Side-chain edits in a minibinder against a Bacillaceae competence protein

The target is a competence protein from Bacillaceae, and the sequence shown may be a single domain of it.

Target sequence: MDAILVDYVINEKTMIVLPTAHLHYQSIVWETNRILYVQKTPLQLIQQACIEGGADYAGRRISMIYHTNAKQKTPIPINPTLNIYAFPTESPNNFNCKWIFYNHVLSIERNQSATKSTYPSIIIFKNGQTLPITESLYLLDKQRQRTAMCMSVFNPNIKTFLLHDRNRV

The binder is a 70-residue minibinder with three helices.

Starting sequence: QINLEELLAQFIDWVNDDDDDDFDNWDDEDISINLVVFLMKALPGMGGGDFFILFDQLKQEFRAERRRRQ

Structure prediction before any mutation:
Amino acid sequence: MDAILVDYVINEKTMIVLPTAHLHYQSIVWETNRILYVQKTPLQLIQQACIEGGADYAGRRISMIYHTNAKQKTPIPINPTLNIYAFPTESPNNFNCKWIFYNHVLSIERNQSATKSTYPSIIIFKNGQTLPITESLYLLDKQRQRTAMCMSVFNPNIKTFLLHDRNRV
Amino acid sequence: QINLEELLAQFIDWVNDDDDDDFDNWDDEDISINLVVFLMKALPGMGGGDFFILFDQLKQEFRAERRRRQ
């Protein structure tokens, strides 16, 4: 059941935003239970979601670079209150840039199948869906690690948990 | 008081601090945002018009330096 939307609000069910060269829509959005086709670019959706989360995209990117030195392909704390964090797979202004939502990723693994020359990696989402992807495992693992650091910076509950665990040694 | 050449060298050193960083592929927004962060750290007391003048000058110098390396 495919819906074509003029607008879409990124939410806690959003797993990945994919660019597309389609005549009538510019993004393919995977939610946990449905796939949507949206008449906005991935970056436009991310920028709108940042505003809905209480601060603009540029400010969130500045803060992330300030704290983590992730100077390009910067992961974004879109809405820390709802635990919505995403990382790009390319420069956000690159047409091929995908946005992957950290909390929905179970693992990212090397593709060992016949398609590995085109899709070196496979994303495994927590809902059981998988996506063969053109980016290297090194890039995707690095971006996941950077996003985990982003969560550490912007979610004080994670800091509180780490302090309690450290004290338990 | 501010030496633009020295500040440019400091910015390039700061940019190269990330082992995955490839500033040759930075677009204009990458340059602008990173320059803002660098200046906030390097010159924390600077503000207003002086900040924007220095930002514009340093951005222009960085773009020129990138072109020379290419």
């Amino acid at each position: 059941m495919d819906a074509i939307l003029v607008d879409y609000v990124i939410n806690e069910k959003t797993m990945i935003v994919l660019p597309t060269a389609h005549l009538h829509y510019q993004s393919i959005v995977w939610e946990t239970n449905r796939i949507l086709y949206v008449q906005k670019t991935p970056l436009q959706l991310i920028q709108q979601a940042c505003i809905e989360g209480g601060a603009d995209y540029a400010g969130r990117r500045i803060s992330m670079i300030y704290h983590t030195n992730a100077k390009q392909k910067t992961p974004i704390p879109i809405n820390p209150t709802l635990n919505i964090y995403a990382f790009p797979t390319e420069s956000p202004n690159n047409f091929n840039c995908k946005w992957i939502f950290y909390n929905h990723v179970l693992s990212i693994e090397r593709n060992q199948s016949a398609t590995k020359s085109t899709y070196p990696s496979i994303i495994i989402f927590k809902n059981g869906q998988t996506l063969p992807i053109t980016e290297s495992l090194y890039l995707l693992d690095k971006q996941r690690q950077r996003t985990a650091m982003c969560m550490s910076v912007f979610n004080p509950n994670i800091k509180t948990f780490l302090l309690h665990d450290r004290n338990r040694v | 008081q501010i030496n633009l050449e020295e500040l440019l060298a400091q910015f390039i050193d700061w940019v190269n601090d990330d082992d995955d960083d490839d500033f040759d592929n930075w677009d204009d927004e990458d340059i602008s945002i990173n320059l803002v962060v660098f200046l906030m750290k390097a010159l924390p007391g600077m503000g207003g018009g002086d900040f924007f003048i220095l930002f514009d000058q340093l951005k222009q110098e960085f773009r020129a330096e990138r072109r020379r390396r290419q």

The target site combines helical residues (Arg61, Ile62, Ile65, Tyr66 and Lys142) with loop residues (Asn69, Lys71, Gln72, Ser91 and Asn93), placing a hydrophobic patch beside polar and positively charged groups. The starting binder meets it with helix 2, Trp14 of helix 1 and the acidic loop between those helices.

All structures and outcomes here are model predictions, unverified by experiment. Edits always refer to the binder. Each variant is built on and compared with the reference, the best design up to that point.

Variant 1. V15L, D21F and W26L together are predicted to bind better than the starting design. Binder residue 21, in the loop, moves from the target's Lys71 to Gln72. Leu26 still rests against Gln72 but loses the tryptophan's hydrogen bond to it and its contact with Lys71, while residue 15 only grazes Lys71 in either form. Binder Asp18 newly lies against Lys71 and hydrogen-bonds to its backbone, so a rearranged loop may explain the gain. All three edits are kept.

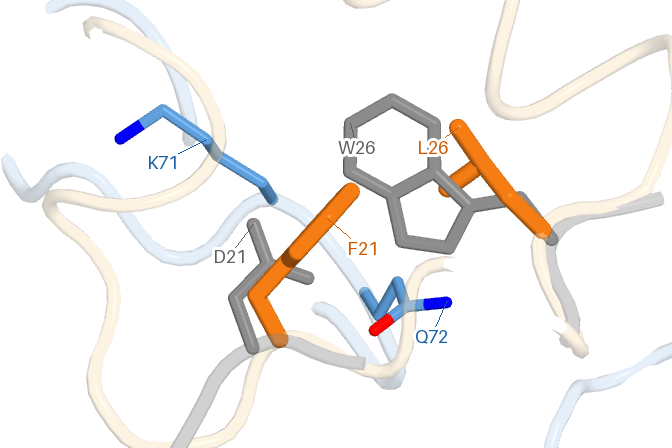
D21F and W26L near target Lys71 and Gln72, with old side chains gray, new ones orange and target residues blue. Throughout, dashed lines are the polar contacts of just the one model drawn; the text counts only contacts that most of the models share.

Variant 2. L15I with D22A is classed as strongly affinity-reducing in the model, which finds no reliable bound arrangement. In the reference, binder Leu15 brushes target Lys71, and the backbone of binder Asp22 hydrogen-bonds to target Gln72. Alanine retains that backbone, so the cause may be indirect, such as altered loop shape or a β-branched residue straining helix 1. Neither edit is kept.

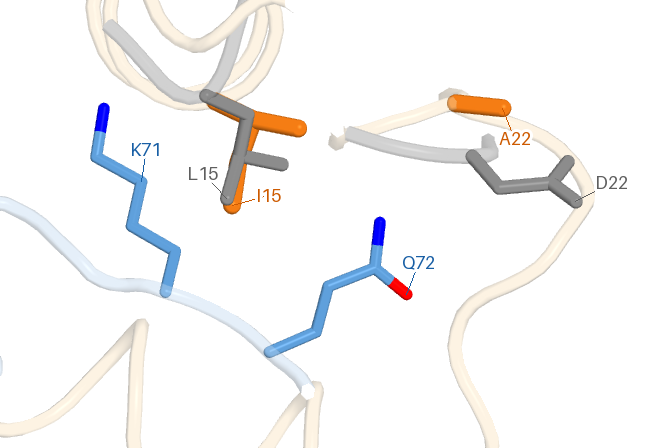
D22A and L15I near target Lys71 and Gln72.

Variant 3. The predicted affinity conferred by N25D and I33V exceeds that of the reference. In helix 2, the smaller Val33 keeps the contacts with target Arg61 and Ile62 and adds Ile65, while binder Val36 now reaches Ile62. The helix may seat more closely on the hydrophobic patch. Loop residue 25 remains marginal to target Gln72, although its new charge could suit this basic surface. Both edits carry forward.

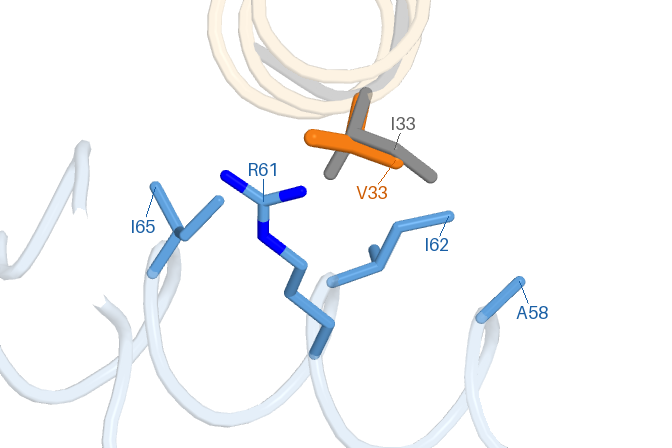
I33V beside target Ala58, Arg61, Ile62 and Ile65.

Variant 4. L15F, D30E and N34D appear to be a large loss for predicted binding, leaving no dependable pose. Binder Leu15 is peripheral, but Asp30 forms a salt bridge with target Arg61, and binder Asn34 lies against target Ile65 and Lys71, hydrogen-bonding to the latter's backbone. Glutamate may overshoot the bridge, while aspartate at 34 removes a hydrogen-bond donor and puts charge beside a hydrophobic residue. The reference stands.

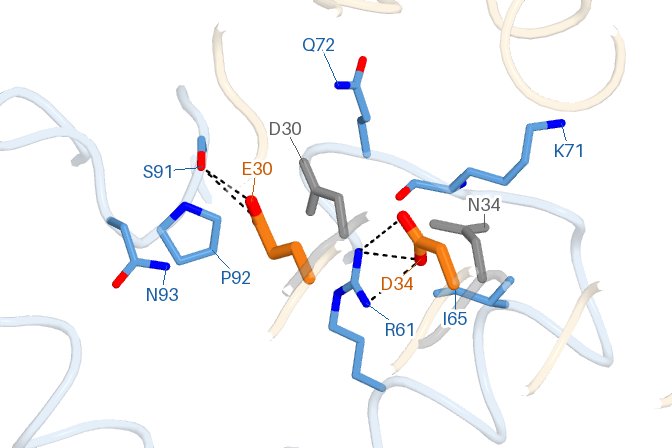
N34D and D30E with target Arg61, Ile65, Lys71, Gln72, Ser91, Pro92 and Asn93.

Variant 5. The computed consequence of D17E, D18N and F21R is greatly weakened binding, with no trustworthy complex. In the reference loop, Asp17 skims target Asn69 and Lys71, Asp18 pairs with target Arg146, and Phe21 leans on target Gln72. Neutralizing Asp18 and adding an arginine plausibly make the loop a poorer match for a positive surface. The edits are discarded.

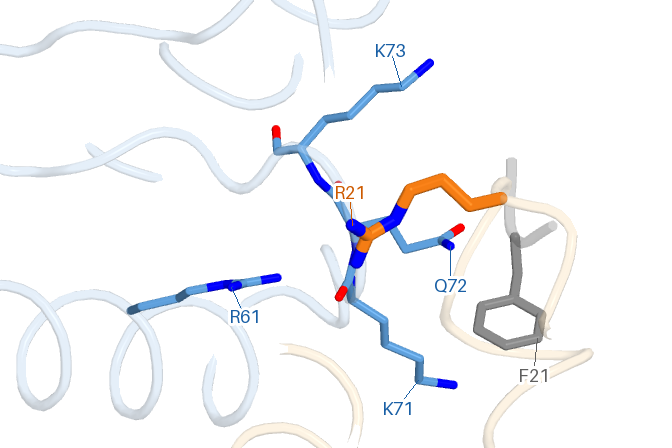
F21R, laid onto the earlier design's pose, with target Arg61, Lys71, Gln72 and Lys73.

Variant 6. With D27T, V36W and K41V, modelled binding is far worse than the reference, and the binder's placement is uncertain. Binder Asp27 had hydrogen-bonded to target Ser91 and Asn93, and binder Val36 had touched target Ile62. Binder Lys41 had lain along target Tyr66, bonding to its backbone. Valine cannot supply that side-chain bond, threonine may miss the aspartate's partners, and tryptophan may crowd Ile62. None is retained.

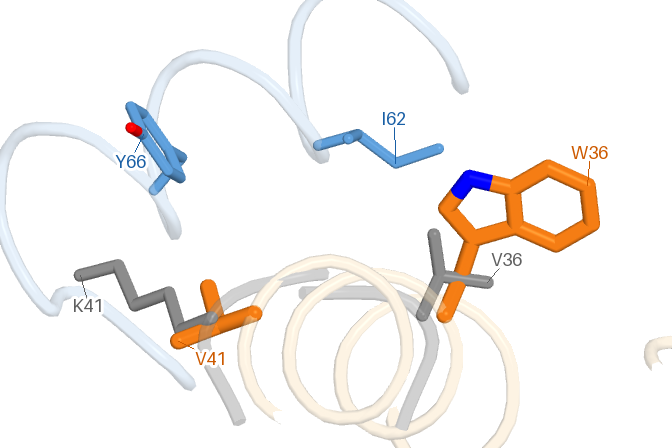
K41V and V36W beside target Ile62 and Tyr66.

Variant 7. N16L, M46L and F52A are classed together as affinity-enhancing in the prediction. These positions, in helix 1, a loop and helix 3 respectively, make no lasting target contact before or after. Contacts therefore do not explain the gain, which may arise within the binder's own fold. This variant becomes the reference.

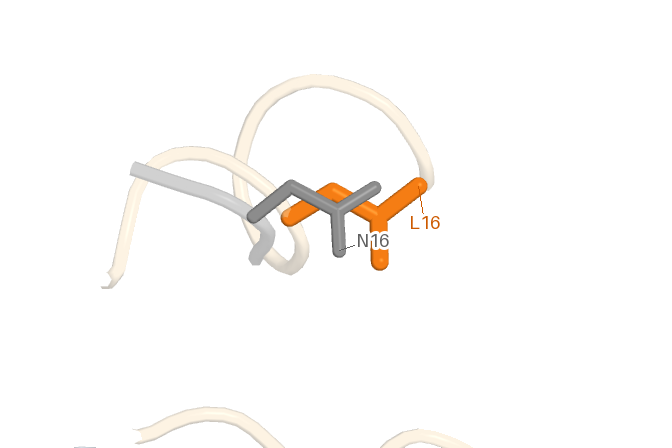
N16L, with no target residue close enough to draw.

Variant 8. The expected affinity with L43H roughly equals that of the reference. Neither leucine nor histidine at this loop position after helix 2 holds onto the target, consistent with a tolerant site. The edit is not adopted here.

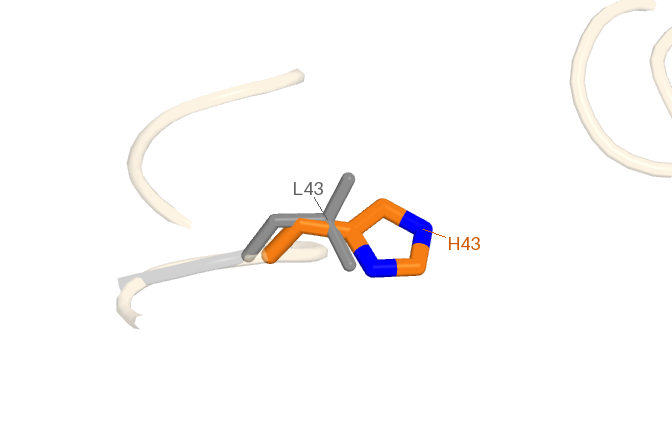
L43H, with no target residue in drawing range.

Variant 9. L26Y, L39I and L43H amount to a gain for predicted binding. Tyr26 touches target Gln72 less than leucine did, and residues 39 and 43 stay off the interface. Elsewhere, binder Asp30 gains a hydrogen bond to Gln72, and binder Asp18 regains its bond to the target's Lys71 backbone. Since L43H alone changes little, the other edits or the combination probably improve the positioning of these aspartates. All three are kept.

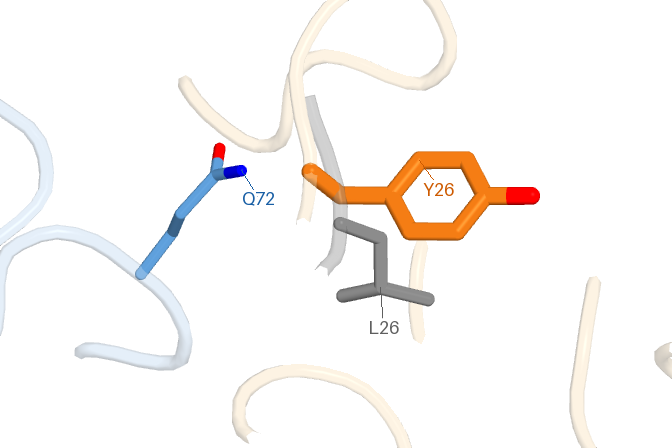
L26Y near target Gln72.

Variant 10. The modelled consequence of Q1G and R66L is weakened binding. Neither the binder's N-terminus nor its residue 66, in helix 3, steadily contacts the target, yet the hydrogen bond from binder Asp30 to target Gln72 disappears. The contacts do not reveal how this distant effect arises. The reference is unchanged.

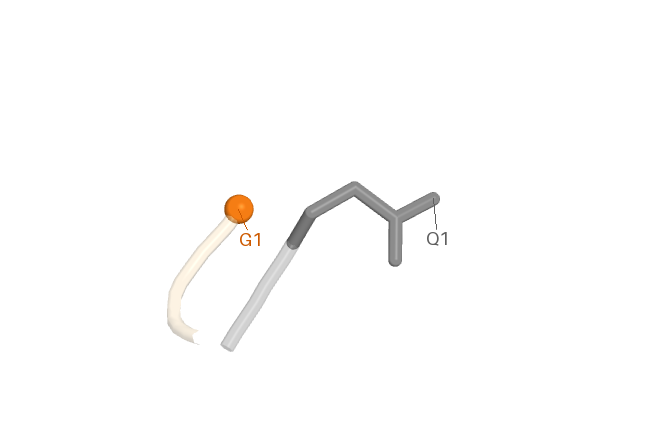
Q1G, with no target residue near enough to show.

Variant 11. D17N, V37A and M40Y compare very poorly with the reference in predicted binding, yielding no convincing pose. Binder Val37 normally nestles among target Ile62, Ile65 and Tyr66, with binder Met40 also against Tyr66. Alanine would underfill this patch, and a rigid tyrosine may fit less well than flexible methionine. D17N also removes a negative charge at the fringe of target Lys71. All are dropped.

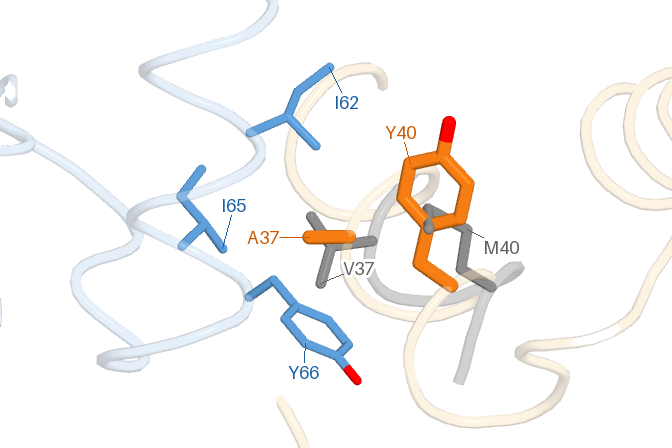
V37A and M40Y beside target Ile62, Ile65 and Tyr66.

Variant 12. Q60R is classed as approximately affinity-neutral by the model. This helix 3 position has no persistent target contact in either form. Binder Asp20 stops packing against target Lys142, apparently at little cost. The reference is retained.

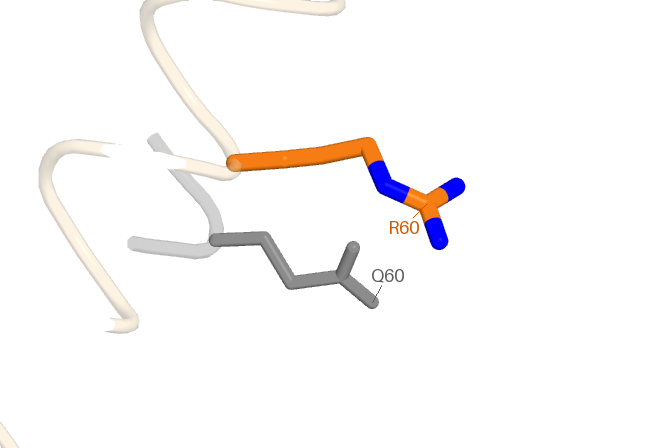
Q60R, with no target residue close enough to draw.

Variant 13. The computed affinity with N34L and V37A trails far behind the reference, and no reliable pose emerges. Leucine could still cover target Ile65, but its side chain cannot reproduce the hydrogen bond from binder Asn34 to the target's Lys71 backbone. Alanine again shortens the side chain facing target Ile62, Ile65 and Tyr66. Either loss could be responsible, and neither edit is kept.

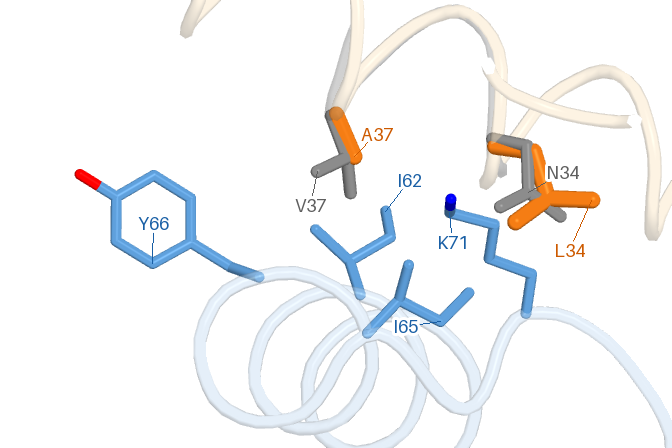
N34L and V37A, laid onto the earlier design's pose, with target Ile62, Ile65, Tyr66 and Lys71.

Variant 14. A9E, N34L and V37A look like a severe loss for modelled binding, again without a credible complex. Binder Ala9, in helix 1, lies off the interface, and glutamate there does not rescue the two helix 2 edits, which by themselves cause a similar result. The variant is set aside.

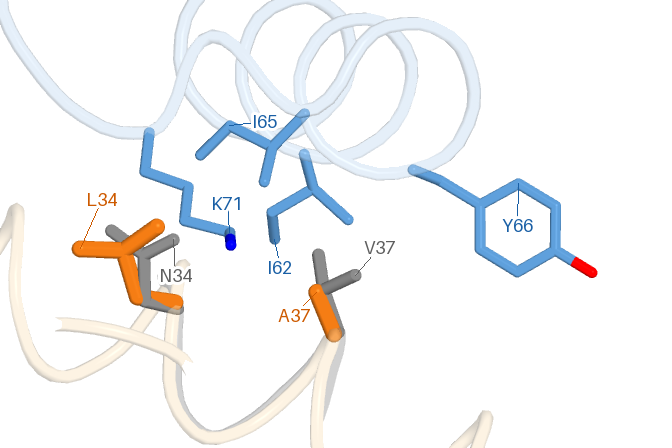
N34L and V37A in this variant, overlaid on the earlier pose, with target Ile62, Ile65, Tyr66 and Lys71.

Variant 15. The predicted consequence of D20G is strengthened binding. Binder Asp20 had packed and formed a salt bridge with target Lys142, whereas glycine makes no steady contact. Binder Asp18 also loses its backbone partner at target Lys71, and binder Phe21 leaves that lysine. These losses do not explain the gain, though glycine may let the loop adopt a less strained conformation. D20G carries forward.

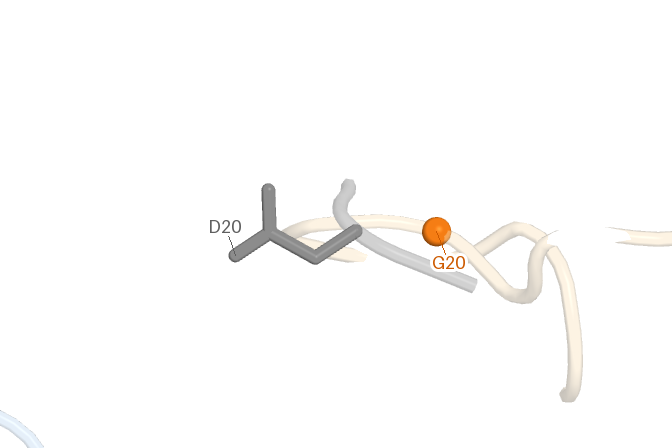
D20G, with the old binder laid onto the new pose and no target residue close enough to draw.

Variant 16. D19E, D27T and N34L are classed as sharply affinity-reducing in the prediction, with no well-defined pose. Binder Asp19 only grazes target Lys142. The likelier causes are at binder Asp27 and Asn34, where the edits threaten hydrogen bonds to target Ser91, Asn93 and the Lys71 backbone. The reference stays.

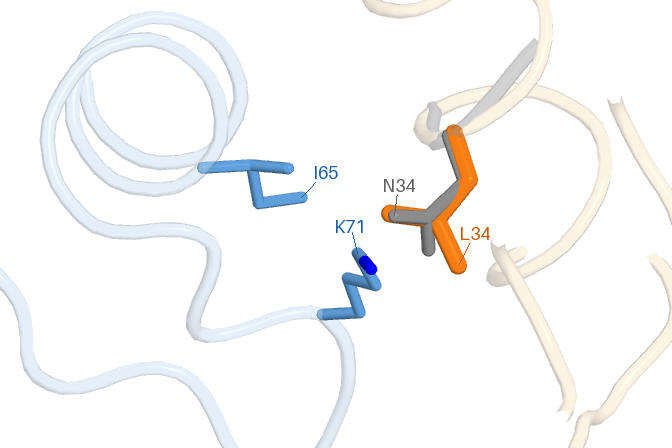
N34L, laid onto the earlier design's pose, with target Ile65 and Lys71.

Variant 17. The predicted affinity with D18Q falls far below that of the reference, and the model cannot place the binder with confidence. Binder Asp18 hydrogen-bonds to target Asn69 in the reference. Glutamine is longer and neutral, and because the earlier variant containing D18N also fares badly, the charge may matter. The edit is not kept.

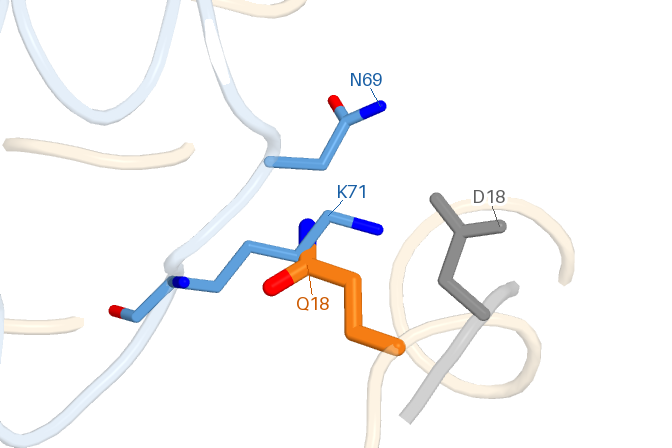
D18Q, laid onto the earlier design's pose, with target Asn69 and Lys71.

The best design overall is variant 15, predicted to bind far better than the start through a confidently modelled interface. It carries V15L, N16L, D20G, D21F, N25D, W26Y, I33V, L39I, L43H, M46L and F52A.

Final sequence: QINLEELLAQFIDWLLDDDGFDFDDYDDEDISVNLVVFIMKAHPGLGGGDFAILFDQLKQEFRAERRRRQ

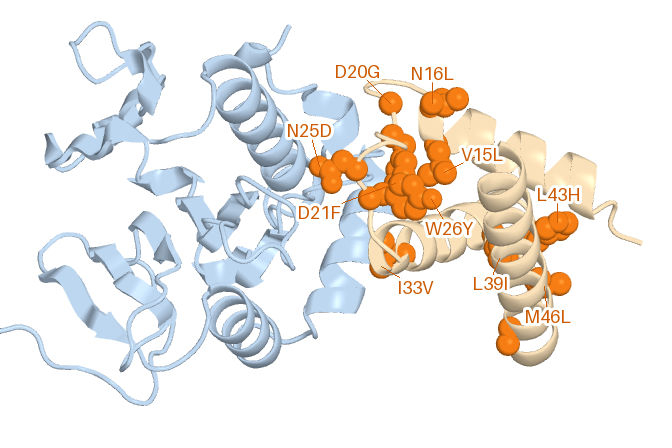
The final complex, with the target pale blue, the binder pale orange and side chains that differ from the start as orange spheres.

For this target, the predictions favor compact hydrophobic side chains on helix 2, with binder Val33, Val36 and Val37 covering the patch formed by target Ile62, Ile65 and Tyr66. Around them, they favor precisely placed polar groups: binder Asn34 and Lys41 bonding to the backbones of target Lys71 and Tyr66, Asp30 to Arg61 and Gln72, Asp27 to Ser91 and Asn93, and Asp18 to Asn69. Binder Trp14 holds target Lys71, while Phe21 and the backbones of Asp22 and Asp25 engage target Gln72. At binder position 20, glycine is preferred to a salt-bridging aspartate.

The predictions argue against replacing Asp18 with a neutral amide. Less certainly, because these edits occur only in combinations, they also disfavor adding positive charge to the acidic loop, replacing Asp27, Asp30, Asn34 or Lys41, shrinking Val37, and putting bulky aromatics at binder positions 36 or 40.